User: The target is the LPS export ABC transporter protein LptC, from Sphingobacteriaceae.

Target sequence: MNVVGKIFRMTLPASLGVILLASCETDLKEVDRIAAIQAEEPVDISQGVTVVYSDSALVKAQMTAPEMRHYNVEKPYYEFQKGVTIIFFDDIGAETQRITSDYAIQKETEELTEFRGNVVITRADGSIIKTEELIYDQKANTFYNHVPIEAYFKDGRGNFMGSSFTSDASFENIEVQNSTGLYIFEDGEGPAFR

Starting binder: GEKKEIEVDESILTENFKLLSAEAERDGDEVTVSLIIKMNHKSGLNLTLLMNLVVDAEELKTEEDVKEWIEEVLREDKSDFEEDNAN

Predicted starting complex, target first:
């Protein structure tokens, strides 16, 4: 088993360190200022990230993002300012659901991951949940939010809405707050405008 | 006002369309109806819908008015659910 994802990090080459040692004849103040700026930057930025989450040699999820920022502060966290896609897998490697959003933040200390902006959850059966905020509580292994949702059954004919929801990690058991009920569009009567 | 549990016609409910709670509270000019409905879809999706519906008290004057109103809500949701779940 291994984590197959690679986090690309910019590291200072050994030649830069040699330059610092050999720079007694150069502008040492400029070299010190550059090193201090780099040492004071608390963020590692990676491009084109793929992260594989495994348990007991089984891949459970794969996340991709154009950019990942890791903040090395007192409460470390990851930030995905250019969006994420996360795909979840069952024990035989089949996709069970996926989550996409415009933004995410993974708070390591709190064990919370927040997805924000055009959040779309797609289940393997084709049903879809849309919202603007989704929170994953790693300790509880549950999803929840605090903003409206709209969800669609397979084929998009049935839908329901609410002011918030909670769900298990597999999105099989979903509780919807302040719902107005279930609505079905009739074939040929819905958006086709007869 | 006090929350009051409302009993509905059991023939509306099925194995896959259940009513977990139905309560109504009269407060001034409004009746607040709180329903918890559970639907078990053949796709494996199990939905629990918590509904809080506010209705003008002039439309629901008696306890029987409230019961009939709730039953109509349930029949509409059941009809929509069964159409999607059966097909």
């Amino acid at each position: 088993m291994n984590v197959v994802g690679k986090i690309f990090r910019m590291t200072l080459p050994a030649s830069l360190g040699v330059i610092l040692l050999a720079s007694c004849e150069t502008d040492l103040k400029e070299v010190d200022r550059i090193a201090a700026i780099q040492a004071e930057e608390p963020v590692d930025i990676s491009q084109g990230v793929t992260v594989v989450y495994s348990d007991s040699a089984l891949v459970k999820a794969q996340m991709t993002a154009p950019e990942m920022r890791h903040y090395n502060v007192e409460k470390p966290y990851y930030e995905f300012q250019k969006g994420v896609t996360i795909i979840f897998f069952d024990d035989i490697g089949a996709e069970t659901q996926r989550i996409t959003s415009d933004y995410a933040i993974q708070k390591e200390t709190e064990e919370l991951t927040e997805f924000r902006g055009n959040v779309v959850i797609t289940r393997a059966d084709g049903s879809i949940i849309k919202t603007e905020e989704l929170i994953y509580d790693q300790k509880a292994n549950t999803f929840y939010n605090h903003v409206p949702i709209e969800a669609y059954f397979k084929d998009g004919r049935g839908n329901f809405m609410g002011s918030s929801f909670t769900s298990d990690a597999s999105f099989e058991n979903i509780e919807v707050q302040n719902s107005t009920g279930l609505y079905i569009f009739e074939d040929g009567e819905g958006p086709a405008f007869r | 006002g006090e929350k009051k549990e409302i009993e509905v016609d059991e023939s509306i409910l099925t194995e896959n369309f259940k009513l977990l709670s139905a309560e109504a509270e009269r407060d001034g000019d409004e009746v607040t109806v709180s329903l918890i409905i559970k639907m078990n879809h053949k796709s494996g999706l199990n939905l629990t819908l918590l509904m809080n519906l506010v209705v003008d008290a002039e439309e629901l004057k008696t306890e029987e008015d409230v019961k009939e109103w709730i039953e109509e809500v349930l029949r509409e949701d059941k009809s929509d659910f069964e159409e999607d779940n059966a097909n």

Expert: All structures here are predicted, and the binding outcomes are computed from them rather than measured.

User: With the starting binder as the reference, what does L45S do?

Expert: The predicted effect is strongly negative. Leu45, on the binder's third strand, rests against target Arg123, Phe153 and Ile174. Serine only hydrogen-bonds to Arg123, which probably cannot repay the lost nonpolar contact.

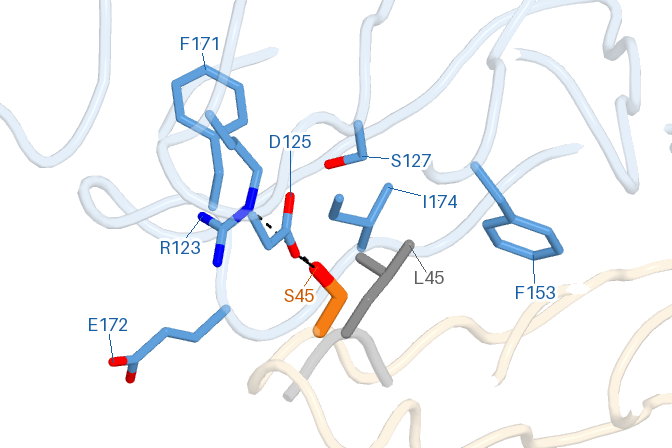
L45S near target Arg123, Phe153 and Ile174, with the old side chain gray, the new one orange and target residues blue. The close-ups each come from a single predicted structure, whose polar contacts are dashed; the text counts only contacts that most of the models share.

User: And L47I, on the same strand?

Expert: It is predicted to be harmless, without benefit. Isoleucine keeps target Phe153 and Phe160 but loses Ile174, while binder Leu53 reaches target Thr180. Either hydrophobic shape seems acceptable, and leucine stays.

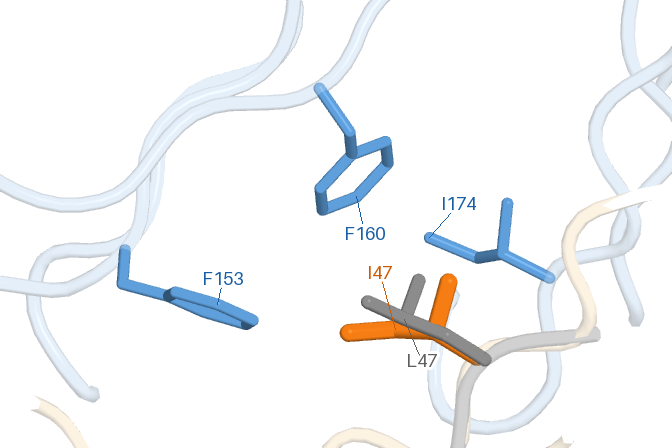
L47I beside target Phe153, Phe160 and Ile174.

User: What about N46T?

Expert: The predicted effect is neutral, so the reference stands. Threonine loses asparagine's hydrogen bond to target Asn173 but preserves backbone pairing with Glu172 and Ile174, suggesting that the lost bond is dispensable.

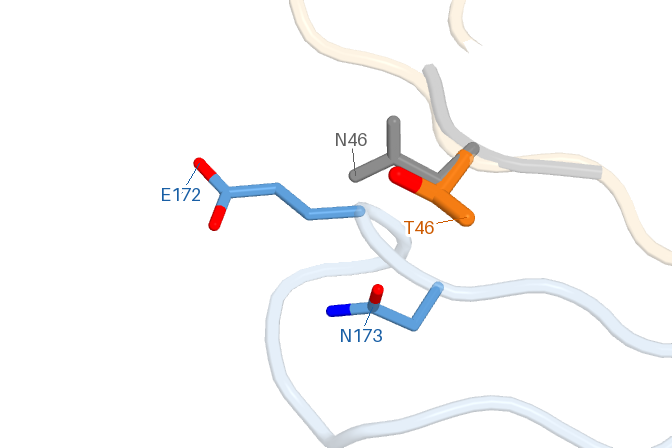
N46T beside target Glu172 and Asn173.

User: How does L45F/E83L/D84P fare?

Expert: The modelled interface deteriorates sharply. Phenylalanine reaches additional target residues, Ser127, Ile129 and Phe160, but the binder shifts and its Ser43 leaves target Asp125. On the binder's helix, position 83 loses its salt bridge to target Arg157, and 84 loses target Phe153 and Ile184. Proline may disturb the helix, though no change is isolated.

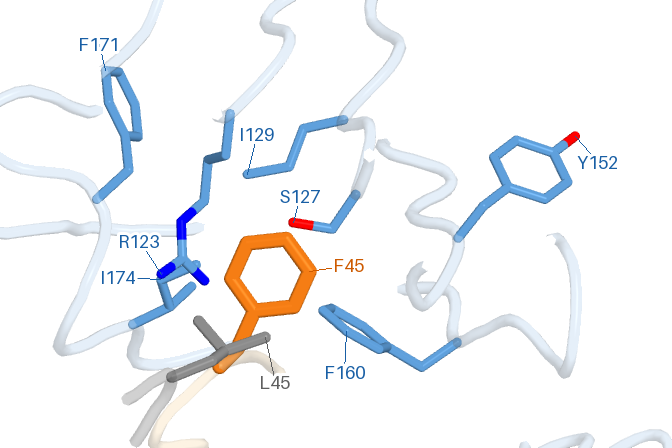
L45F among target Arg123, Ile129, Phe160 and Ile174.

User: What happens with D80A?

Expert: This candidate is more likely to bind, by the model, and becomes the reference. Helix residue Asp80 lies against target Leu182 and Ile184; alanine keeps both and adds Tyr183, although binder His41 loses target Phe153. Removing a charge from this hydrophobic patch plausibly makes burial cheaper.

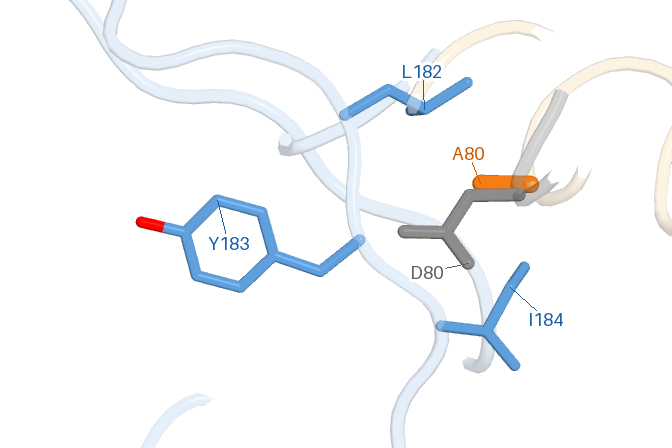
D80A beside target Leu182, Tyr183 and Ile184.

User: And L49H?

Expert: It is predicted to be harmful. Leu49, on the third strand, touches target Phe160, Val176, Ser179 and Gly181. Histidine gains a hydrogen bond to Ser179 but gives up Val176 and Gly181, and binder Asp77 loses its bond to target Leu182. A polar ring appears to fit less well.

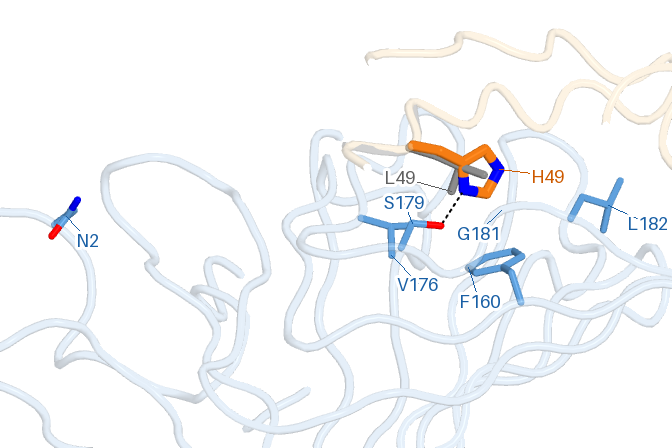
L49H among target Phe160, Val176, Ser179 and Gly181.

User: What does the neighbouring change T48R do?

Expert: The predicted effect is negative. Both residues pair with the backbone of target Ile174 and Val176 and touch Glu175, with no salt bridge appearing for arginine. These unchanged contacts leave the decline unexplained.

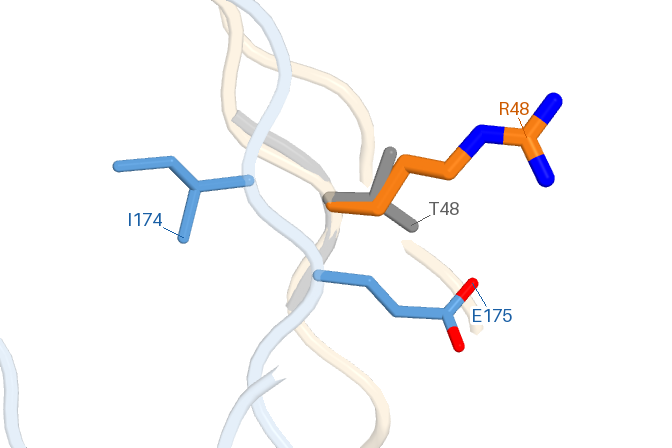
T48R beside target Ile174 and Glu175.

User: How about T48H/L49I/D77I?

Expert: By the model, this candidate is far less likely to bind. In the reference, Thr48 pairs with the target strand, Leu49 meets target Phe160 and Val176, and Asp77 hydrogen-bonds to the backbone of target Leu182. The altered binder cannot be placed reliably, so its contacts and each change's share are unknown.

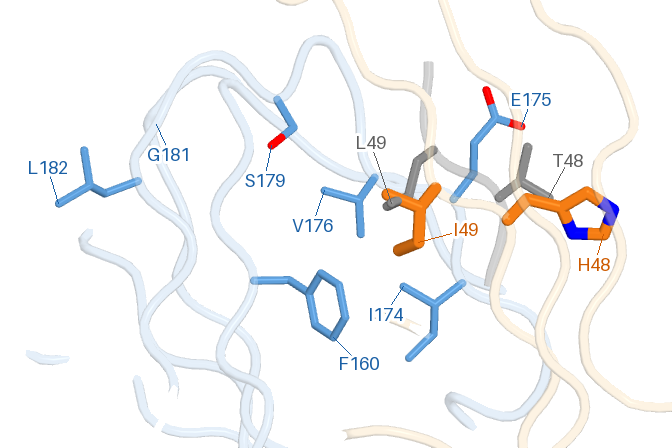
T48H and L49I near target Phe160, Glu175 and Val176.

User: What about L45Q?

Expert: The modelled interface deteriorates. Glutamine keeps target Ile174 and hydrogen-bonds to the Phe171 backbone, but loses Arg123 and Phe153. As with serine, a polar bond seems a poor trade for leucine's packing.

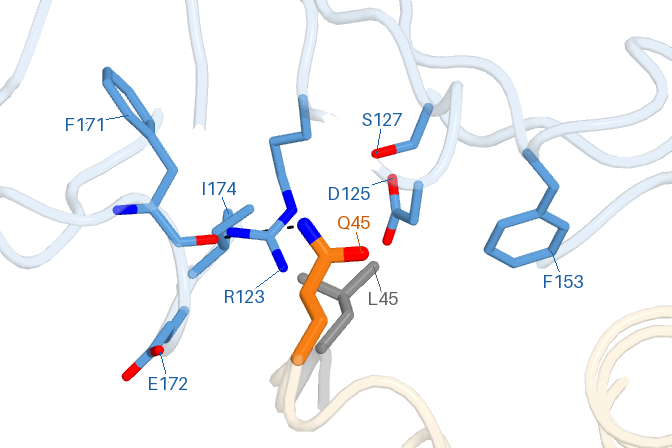
L45Q near target Arg123, Phe153, Phe171 and Ile174.

User: And the charge reversal E83R?

Expert: It is predicted to be harmless, but is not carried forward. The helix exchanges a salt bridge with target Arg157 for one with Glu186, still touching Ile184. Having partners of both charges nearby may explain the tolerance.

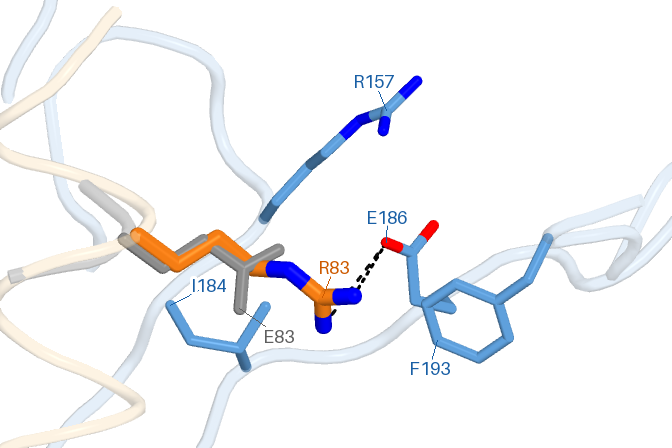
E83R among target Arg157, Ile184 and Glu186.

User: What does G44N/L45Y/M51I give?

Expert: Together, their predicted effect is negative. Binder position 44 only grazes the target either way. Tyr45 keeps target Arg123 but trades Phe153 and Ile174 for Glu172, and Ile51 lacks methionine's contact with target Thr180. Reduced nonpolar packing could be responsible, though other contacts also move and the changes cannot be separated.

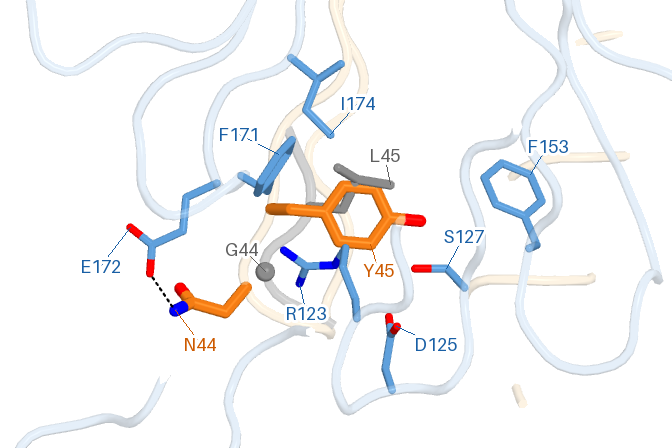
G44N and L45Y near target Arg123, Phe153 and Glu172.

User: And M51S alone?

Expert: The candidate is less likely to bind, by the model. Binder Met51 lies along the target loop from Ser179 to Gly181, whereas serine only hydrogen-bonds to the Ser179 backbone. Binder Leu49, Asp77 and Ala80 also lose loop contacts, so the longer side chain may help seat this region.

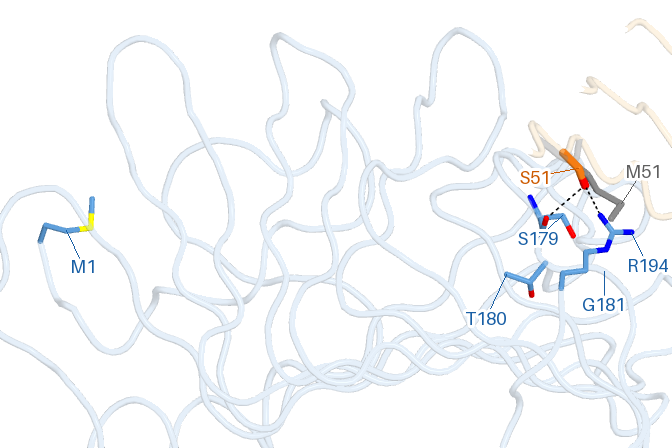
M51S beside target Ser179, Thr180 and Gly181.

User: How does D77Y fare?

Expert: This change is predicted to be harmful. The helix's hydrogen bond moves from the backbone of target Leu182 to that of Gly181, and the binder shifts. Its Trp69 reaches target Phe193, but its Leu49 and Met51 leave target Gly181. The bulky ring may displace the binder from this loop.

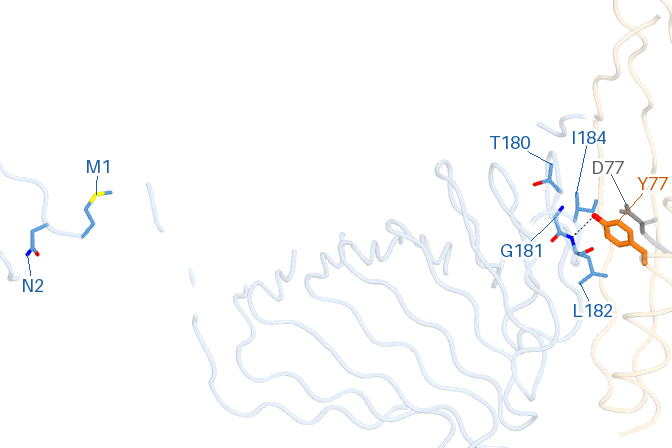
D77Y near target Thr180, Gly181 and Leu182.

User: What about L50H/E83Q/D84E?

Expert: The modelled interface improves, making this the reference. His50 retains leucine's backbone pairing with target Val176, Asn178 and Ser179, and adds a hydrogen bond to Glu175. Binder Gln83 keeps target Ile184 without the Arg157 salt bridge, and binder Glu84 still meets target Phe153. Histidine plausibly suits its polar target neighbours, Glu175 and Gln177, but credit belongs to the set.

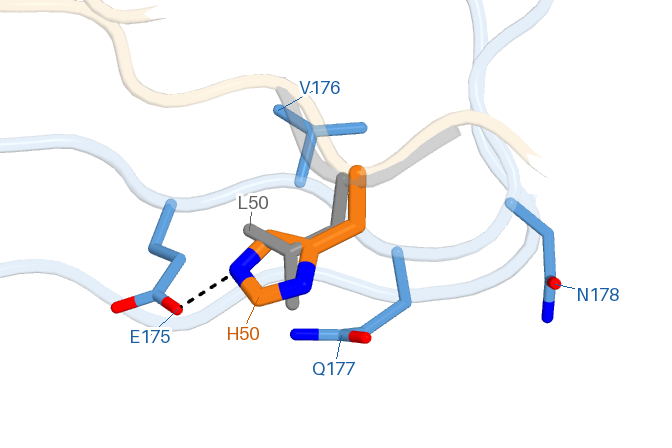
L50H beside target Glu175, Val176, Gln177 and Asn178.

User: And H41F, on the second strand?

Expert: The predicted effect is positive, and the change joins the reference. Both rings contact target Phe153, but the less polar phenylalanine probably makes a better partner. Binder Glu84 also gains a salt bridge to target Arg157, which binder Asn87 now touches. Some contacts disappear, including that of binder Leu45 with target Phe153.

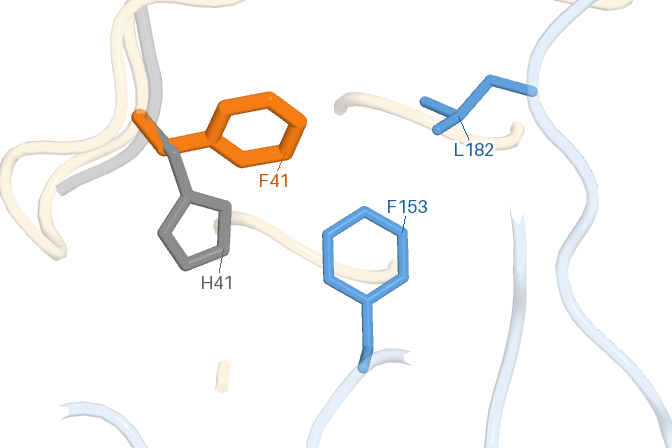
H41F beside target Phe153 and Leu182.

User: What does L47I/T48N/L49V do?

Expert: It is predicted to be very harmful. Binder Asn48 adds a hydrogen bond to target Glu175, but Ile47 loses target Ile174, and Val49 loses target Val176 and Gly181. Since L47I alone is neutral in the starting binder, shortening residue 49 is a reasonable but unproven suspect.

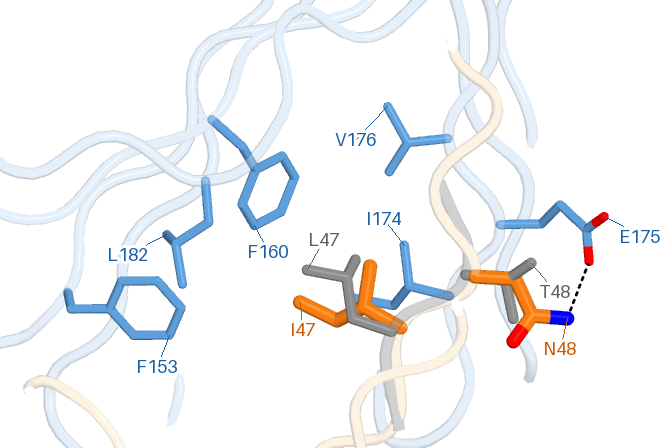
L47I and T48N near target Phe160, Ile174 and Glu175.

User: And Q83Y?

Expert: The modelled interface holds about level, so glutamine stays. Either side chain touches target Ile184, while binder Ala80 loses target Tyr183 in this candidate. The ring finds no additional partner.

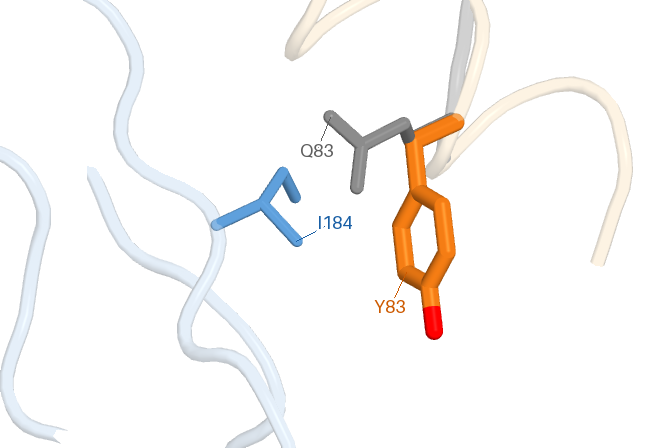
Q83Y beside target Ile184.

User: Which candidate ranks highest, and what does this target want?

Expert: The one carrying H41F/L50H/D80A/E83Q/D84E, which has a confidently predicted interface and is far more likely to bind than the start, by the model.

Its sequence: GEKKEIEVDESILTENFKLLSAEAERDGDEVTVSLIIKMNFKSGLNLTLHMNLVVDAEELKTEEDVKEWIEEVLREDKSAFEQENAN

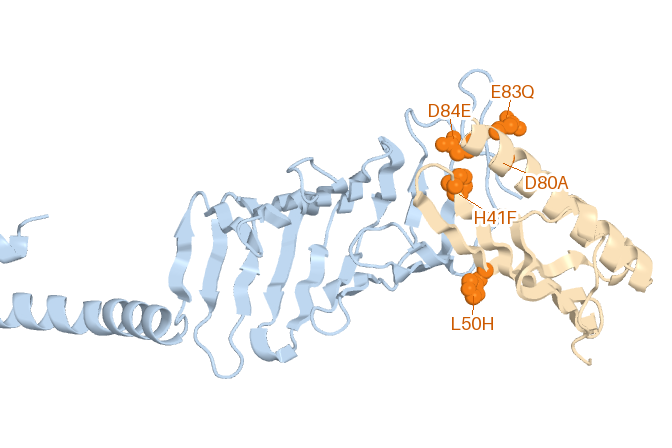
The whole final complex, with the target pale blue, the binder pale orange and side chains differing from the start as orange spheres.

The predictions favor a binder strand whose residues 46, 48 and 50 pair with the target backbone between Glu172 and Ser179. Between them, hydrophobic side chains supply the packing: leucine at 45 against target Arg123 and Ile174, leucine or isoleucine at 47 against target Phe160, and leucine at 49 and methionine at 51 along the target's Ser179 to Gly181 loop. Threonine is preferred at 48, and histidine at 50 belongs to a favorable combination.

Around that strand, they favor phenylalanine at 41 against target Phe153, alanine at 80 against target Leu182 and Tyr183, and aspartate at 77 bonding to the target backbone. Binder position 46 accepts threonine, and 83 tolerates varied chemistry. They disfavor polar replacements at 45, 49 and 51, even with a new hydrogen bond, as well as arginine at 48, tyrosine at 77 and aspartate at 80.